# Side-chain preferences of a minibinder against an HTH cro/C1-type domain-containing protein

The surface covered by the binder lay in the C-terminal half of the target, an HTH cro/C1-type domain-containing protein. It comprised several β-strands, a short helix beside them and a longer helical stretch near the end of the chain. The binder, a 79-residue minibinder, met this surface with two strands, the loop between them and two helices.

Target sequence: MISMNLKKLRYRNKYTQEEVADKIGVSRQAVAKWENGTTVPDINNCLSLSELYQVSLDDLVNYSDDREGIDIQPKGKHVFGLVKVGERGQIVIPKGARDIFKIYSGDKLLVLGDEAHGIALMKYDKLMNFAEAIYKAEECDE

Starting binder sequence: SPSDDELVLLVFPMHPKVKGKPPVTVDVLVILNKNKYKSDSELIDAGYDLAKSYVGDGDDTEATIAAFKRVMDMVRRNQ

This is the structural model for those sequences.
């Protein structure tokens, strides 16, 4: 149902109903009615919502995949998989994730943790290359 | 039975943008305990928020720079 998708996407982007309404040029009541299933947004509103929430129009309107409980995802695909933790804290990154994100033997992953939220991993070299580009630009401006 | 060992790996292709720089995609793998969330929606939202807190996403140059500086500070402290 588009109504549930709209509510999930608004929560994911941390918008209030009033903020969404202001950003796309409708009333808060219109947003509320869309999210509770009373009315369906027209095509122009769907286009505005898809742009605001950074998803495809197809995902916004017609997302009905093969898996129960699957939510709309940002561009690209989320891979869900259970991971087991070994006695010494080892994990195996699932092959599907390694294939999609090109994680190979010998690659370095930066591991970051937040006690309130969890663990994030990302390719170390990619992060450092982006950092370098940012700092060089700021220095070279004078 | 519910347990603390139901860890789920999620992946978020983040698209941080800094004004005047080429766009980049940073893939962030996130490990969360599924049992701490009421639904898959809450789980995905928490994972996205965590990924965004480290590398940003979208057109907010100032927020992206701030997030990235925070990450670099964390890296420097653990060198």
């Amino acid at each position: 149902m588009i109504s549930m998708n709209l509510k999930k996407l608004r929560y994911r982007n941390k918008y209030t109903q009033e903020e969404v309404a202001d950003k796309i040029g409708v009333s808060r009541q219109a947003v509320a009615k869309w999210e509770n299933g009373t009315t369906v947004p027209d095509i122009n509103n769907c286009l505005s919502l898809s742009e605001l929430y950074q998803v495809s129009l197809d995902d916004l309107v017609n997302y009905s995949d093969d898996r129960e409980g699957i939510d709309i995802q940002p561009k690209g695909k989320h891979v869900f998989g259970l991971v087991k933790v070994g006695e010494r804290g080892q994990i195996v990154i699932p092959k599907g994730a390694r294939d999609i994100f090109k994680i190979y033997s010998g690659d370095k992953l930066l591991v970051l943790g937040d006690e309130a939220h969890g663990i994030a991993l990302m390719k170390y070299d990619k992060l450092m290359n982006f950092a370098e580009a940012i700092y060089k630009a700021e220095e070279c401006d004078e | 039975s519910p347990s603390d060992d139901e860890l789920v790996l999620l992946v978020f292709p983040m698209h941080p943008k800094v004004k005047g720089k080429p766009p980049v995609t940073v893939d962030v793998l996130v490990i969360l305990n599924k049992n701490k969330y009421k639904s898959d929606s809450e789980l995905i939202d928490a994972g996205y928020d965590l990924a965004k807190s480290y590398v940003g996403d979208g057109d907010d140059t100032e927020a992206t720079i701030a997030a990235f500086k925070r990450v670099m500070d964390m890296v420097r402290r653990n060198q």

All structures and changes in binding described here were computed rather than measured. Each variant was made from the best design so far, called the template, and compared with it. Mutations always refer to the binder.

## The paired strands and their surroundings

In silico, the affinity of the L29A variant declined relative to the template, at this stage the starting design. On binder strand 2, L29 had rested against target I93, I103 and L121. Alanine kept the backbone hydrogen bond and packing with target L121 and touched F101, but no longer reached either isoleucine. Binder E6 also lost contact with target L82. A methyl group probably left this hydrophobic pocket underfilled.

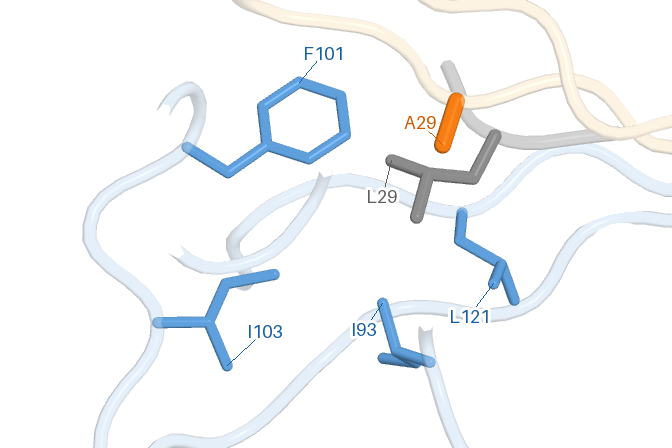
L29A is shown with target I93, F101, I103 and L121, with the old side chain in gray, the new one in orange and target residues in blue. Only one of the repeated predictions is pictured each time, with dashes for its possible hydrogen bonds; only those that persist from model to model count as bonds in the text.

V24M+D45V appeared inconsequential for predicted binding. In the binder's loop, V24 had touched target K126 and F130, whereas methionine touched only F130. Position 45, on binder helix 1, made no persistent contact as either aspartate or valine. Binder Y54 gained a contact with target M122, but the pair was not carried forward.

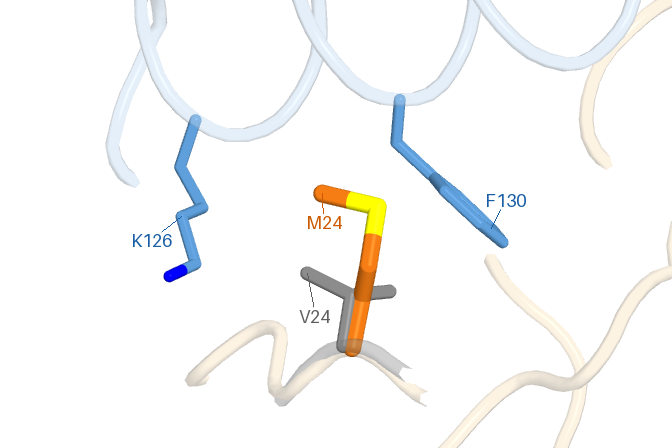
V24M is shown with target K126 and F130, with the old binder laid onto the new pose.

Judged against the template, the modelled hold of the V71F variant on the target was looser. On binder helix 2, V71 had sat against target L112. The variant could not be placed reliably on the target, so its contacts were unknown, although a rigid aromatic ring may have been too bulky for the space that valine occupied.

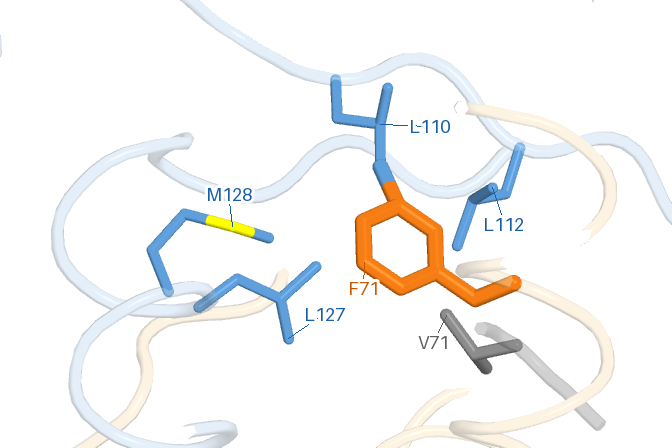
V71F is shown among target L110, L112, L127 and M128.

Versus the template, L29A+I31V was predicted to bind worse. Both mutations shortened side chains on binder strand 2. L29 had occupied the pocket formed by target I93, I103 and L121, while I31 had leaned on target L121 and paired its backbone with I119. No dependable arrangement emerged for the variant. Lost hydrophobic packing was a plausible cause, but since L29A was unfavorable alone, the share of I31V remained unclear.

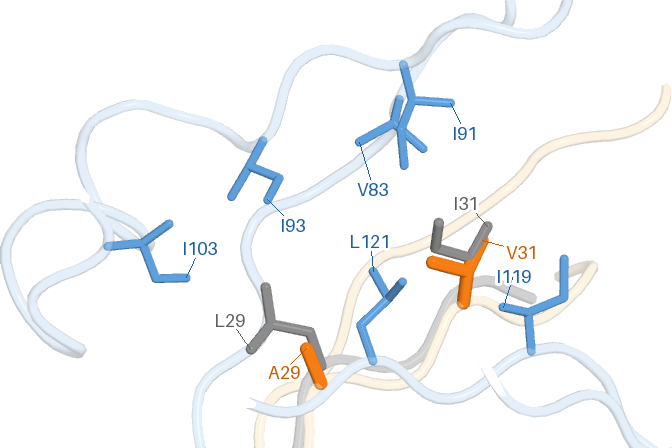
L29A+I31V is shown with target V83, I91, I93, I103, I119 and L121.

The computed affinity of the L9H variant fell below that of the template. On binder strand 1, L9 had formed a backbone hydrogen bond with target G81. Histidine could in principle make the same bond, but the variant's position on the target was uncertain. Its polar ring may have been ill suited to the nonpolar surroundings of target F80, V83 and I93.

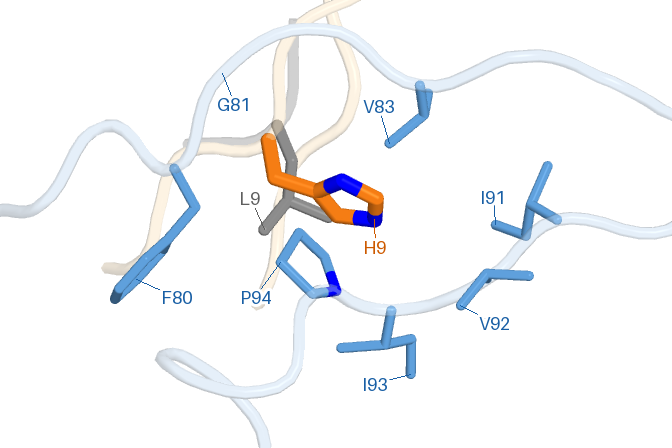
L9H is shown near target F80, G81, V83, I91, I93 and P94.

## The binder's helices and the strands beside them

In the model, V71I appeared to make little difference to binding. Isoleucine preserved the contact of helix 2 with target L112 and extended to L127. Elsewhere, binder F12 met target K77, and binder V75 met target M128. Taken with V71F, this suggested room for an extra carbon, though not for a ring. The template kept valine.

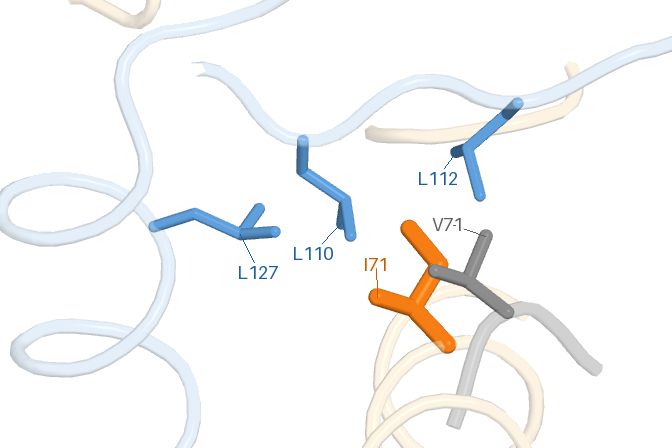
V71I is shown with target L110, L112 and L127.

The predicted grip of the D45T+V75Y variant was neither firmer nor looser than the template's. On binder helix 2, V75 had touched target L110. Tyrosine retained that contact, added target Y124 and M128, and formed a hydrogen bond with Y124, while binder position 45 stayed disengaged. The richer contacts did not explain the unchanged result, and neither mutation was kept.

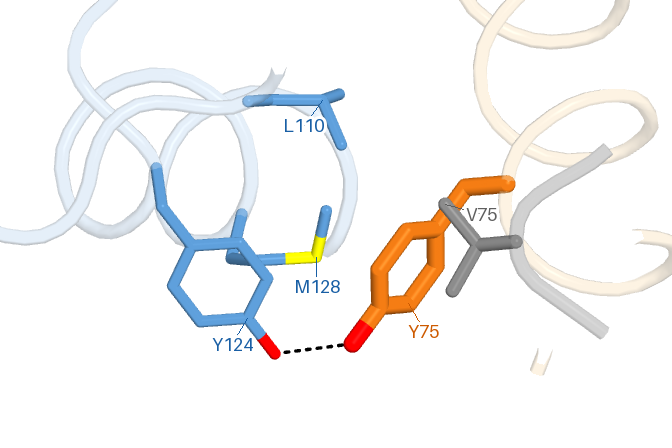
V75Y is shown beside target L110, Y124 and M128.

L32M+S41D was expected to bind about as well as the template. On binder strand 2, L32 had only grazed target H117 and G118. Methionine settled against H117, but binder L50 lost its own contact with that histidine, so one contact may simply have replaced another. Position 41, on helix 1, had no lasting partner before or after.

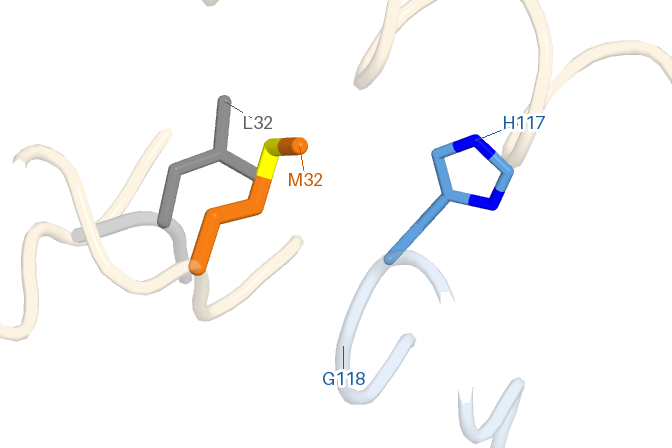
L32M is shown next to target H117 and G118.

In silico, the affinity of the V11L variant was on par with the template. On binder strand 1, V11 had lain against target F101, and the longer leucine also reached F80 and I100. Binder L29, however, lost touch with target I103. Added bulk here seemed to redistribute the packing without improving it.

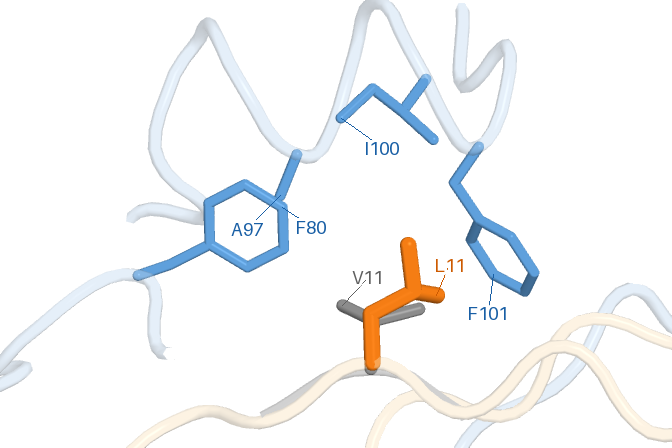
V11L is shown with target F80, A97, I100 and F101.

Y48G+L50R appeared detrimental to predicted binding. Both positions lay on binder helix 1, where L50 had covered target H117 and G118 and Y48 had no stable target contact. The variant's binding geometry was unresolved. Arginine put a charge where leucine had packed, and glycine tends to destabilize helices, so either mutation could have been responsible.

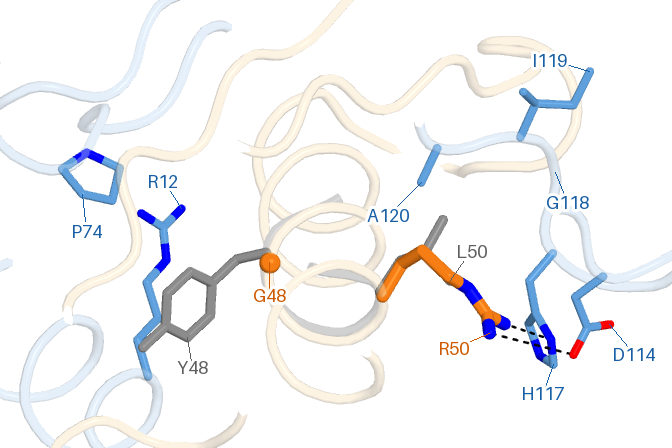
Y48G+L50R is shown with target residues including D114, H117, G118 and A120.

Judged against the template, the D49A variant held the target no more and no less firmly in the model. Neither aspartate nor alanine at this helix 1 position engaged the target consistently, which probably explained why removing the charge mattered little.

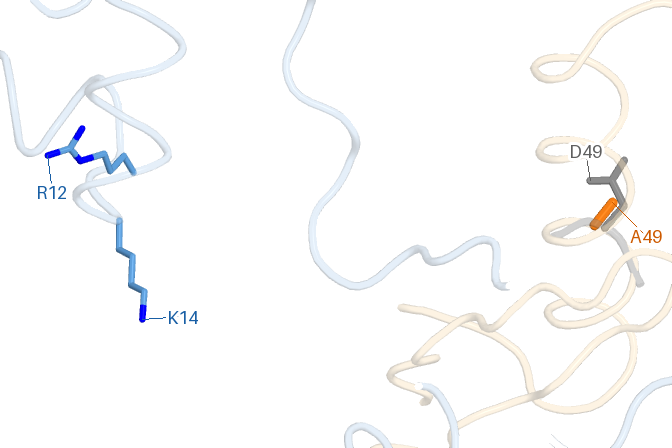
D49A is shown with target R12 and K14.

Versus the template, I44V was computed to bind about equally well. On binder helix 1, I44 had made no sustained contact, and valine merely brushed target V79. Binder L50 drew away from target H117 at no evident net cost. The starting design remained the template.

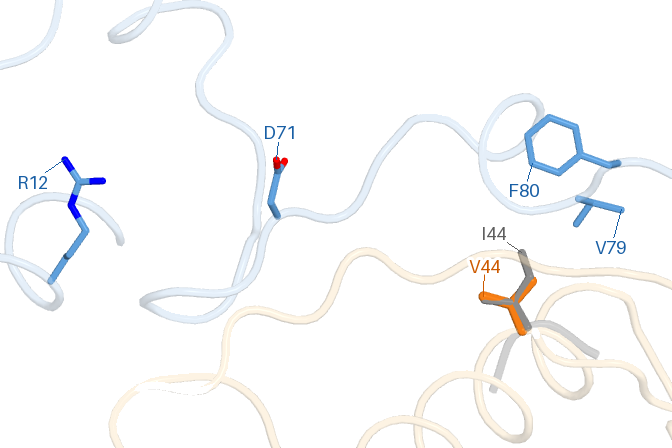
I44V is shown with target R12, D71, V79 and F80.

## The start of helix 1 and the strand interface

The computed affinity of the D40E variant improved over the template. Near the start of binder helix 1, D40 had lacked a regular partner, whereas glutamate formed a salt bridge with target K77. Because both side chains carry the same charge, the gain most likely came from reach, with the extra methylene bringing the carboxylate within range of the lysine. This variant became the template.

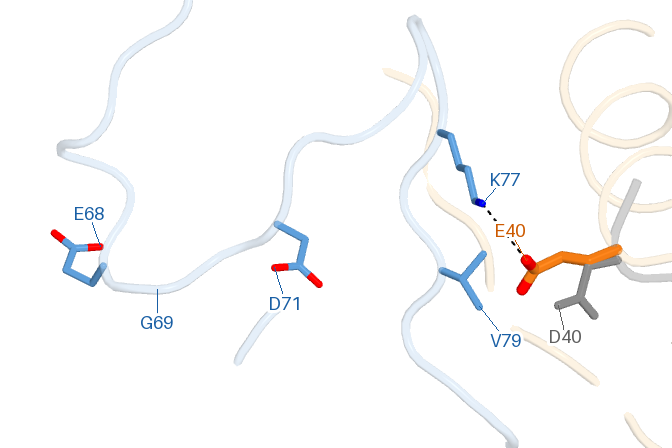
D40E is shown with target E68, G69, D71, K77 and V79.

V18M+I31W appeared highly detrimental to modelled binding. In the new template, binder V18 touched target I134 from the loop, while binder I31 paired with target I119 and lay against L121. No trustworthy complex was obtained for the variant. The large indole of tryptophan may have crowded the strand pairing, although its effect could not be separated from that of methionine.

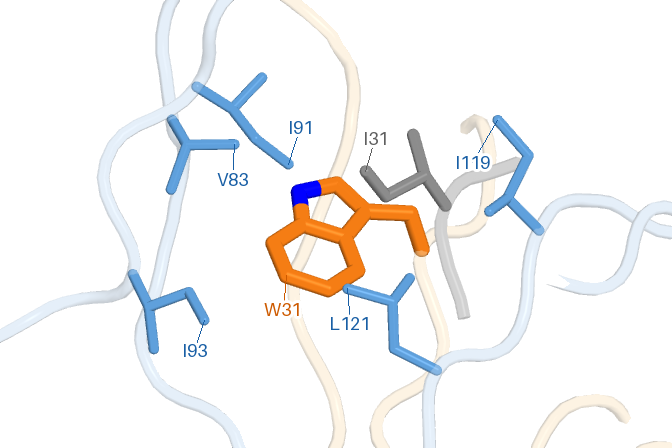
I31W is shown among target V83, I91, I93, I119 and L121.

Compared with the template, the L7Q variant had a looser predicted hold. On binder strand 1, glutamine kept the backbone hydrogen bond that leucine had made with target V83. The changes lay elsewhere: binder L9 lost its packing against target F80 and binder M74 lost target L112, while binder V26 gained target M122. A polar side chain may have unsettled the neighboring hydrophobic packing even though the strands stayed paired.

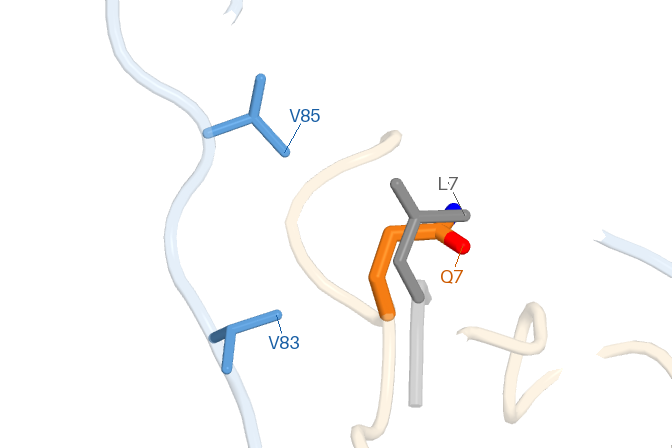
L7Q is shown beside target V83 and V85.

Versus the template, L9Q+L32Y was predicted to bind far worse. Binder L9 had made backbone hydrogen bonds with target F80 and G81 and nestled among F80, V83 and P94, whereas binder L32 had only skimmed target H117 and G118. The variant had no well-defined placement. As with L9H, a polar group in a nonpolar site offered a likely explanation, but the bulkier tyrosine could also have contributed.

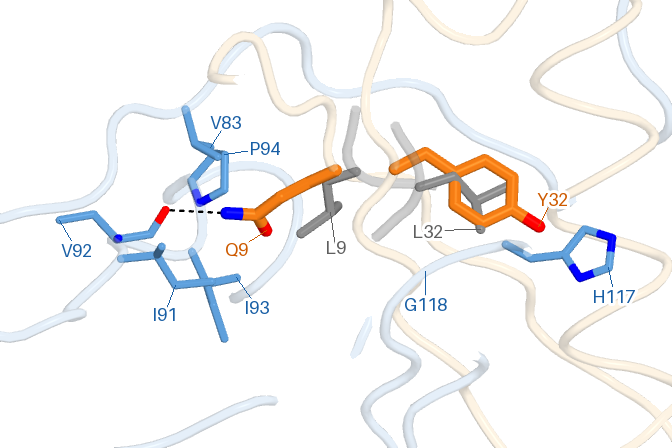
L9Q+L32Y is shown with target residues including V83, I93, P94, H117 and G118.

In silico, the affinity of the L29K variant declined steeply relative to the template. The binder's leucine had fitted against target I93, I103 and L121, and with lysine no credible interface could be assigned. Burying a charge among aliphatic side chains is costly. Together with L29A, the result suggested that this pocket required both sufficient volume and nonpolar character.

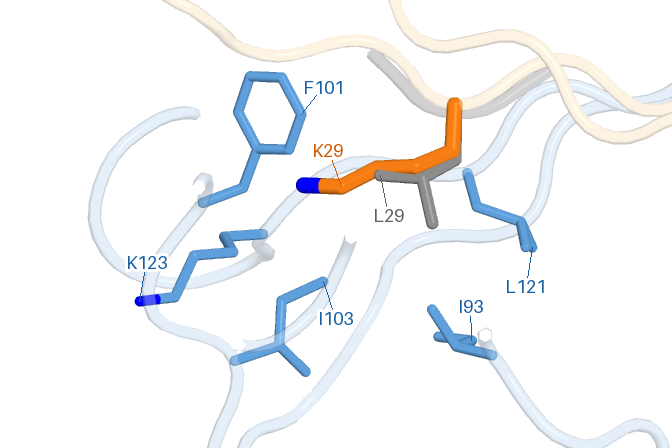
L29K is shown with target I93, F101, I103, L121 and K123.

## The binder's loop and its flanking strands

K21L appeared beneficial to predicted binding. In the template's loop, K21 had touched only target A133, while leucine spread across F130, A133 and I134 on the target's C-terminal helix. A branched, uncharged side chain probably matched this hydrophobic face better than lysine did. Binder V11 also gained a backbone hydrogen bond to target H78, binder F12 met the same histidine, and binder V24 met target K126, although binder M74 lost target L112. K21L joined D40E in the template.

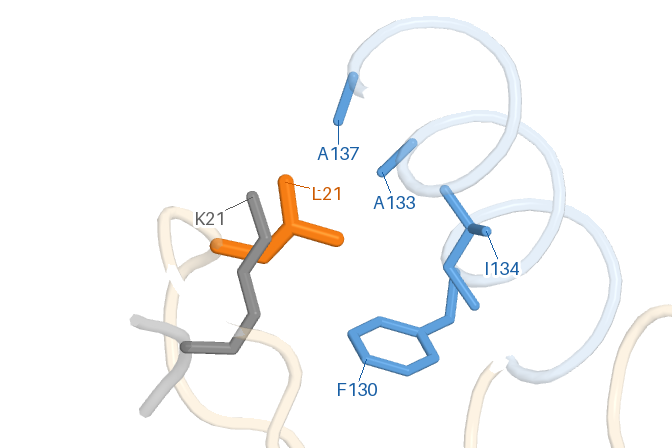
K21L is shown with target F130, A133, I134 and A137.

Judged against that template, the modelled hold of the V11G+V26I variant was firmer. On binder strand 1, glycine gave up the packing of V11 against target F80 and F101 but remained paired with the backbone of H78. On strand 2, position 26 exchanged target K126 for F130. Binder F12, P13 and L29 gained contacts with target K77, G76 and F80, respectively, while binder V8, L9 and L10 lost theirs with target L82, I93 and V79. Glycine may have let the strand settle differently, and isoleucine may have added useful cover over target F130. Neither mutation was examined alone, and they were carried forward together.

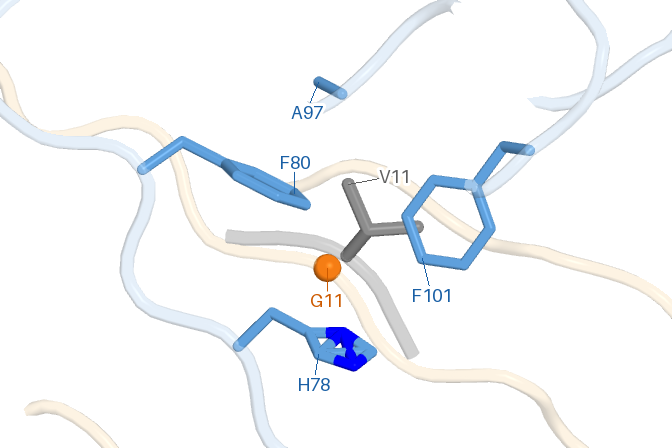
V11G is shown with target H78, F80, A97 and F101.

## The interface as a whole

The best design overall carried V11G+K21L+V26I+D40E and was predicted to bind far better than the starting design, with a confidently modelled interface.

Final binder sequence: SPSDDELVLLGFPMHPKVKGLPPVTIDVLVILNKNKYKSESELIDAGYDLAKSYVGDGDDTEATIAAFKRVMDMVRRNQ

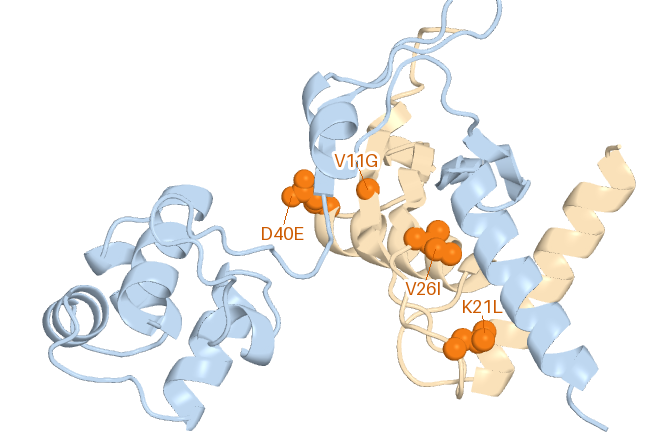
The whole final complex is shown with the target in pale blue, the binder in pale orange and side chains that differ from the start as orange spheres.

The predictions favored a binder that paired its strands with those of the target and filled the adjacent pockets with aliphatic side chains. Binder positions 7, 9 and 11 bonded to the target backbone between H78 and V83, and positions 29 and 31 to target L121 and I119. Leucine was preferred over the alternatives tried at 7, 9 and 29. Isoleucine remained the safer choice at 31, although it was only changed alongside other mutations. Position 11 gained nothing from leucine and did well as glycine in combination with I26.

Along the target's C-terminal helix, the predictions favored hydrophobic cover of F130 and I134, supplied by binder P16, V18, L21, V24, I26 and F68. Binder Y54, V71, M72 and V75 extended the packing over target L110, L112, L127 and M128, with valine or isoleucine sufficing at 71. At binder position 40, glutamate was favored over aspartate, although its salt bridge to target K77 was not among the final design's contacts.

The changes to avoid, on these predictions, were polar side chains at binder positions 7 and 9, a small or charged one at 29, and an aromatic ring at 71, along with the combinations V18M+I31W and Y48G+L50R. Extra contacts did not in themselves raise predicted affinity, which seemed to depend more on matching the size, reach and polarity of each side chain to its site.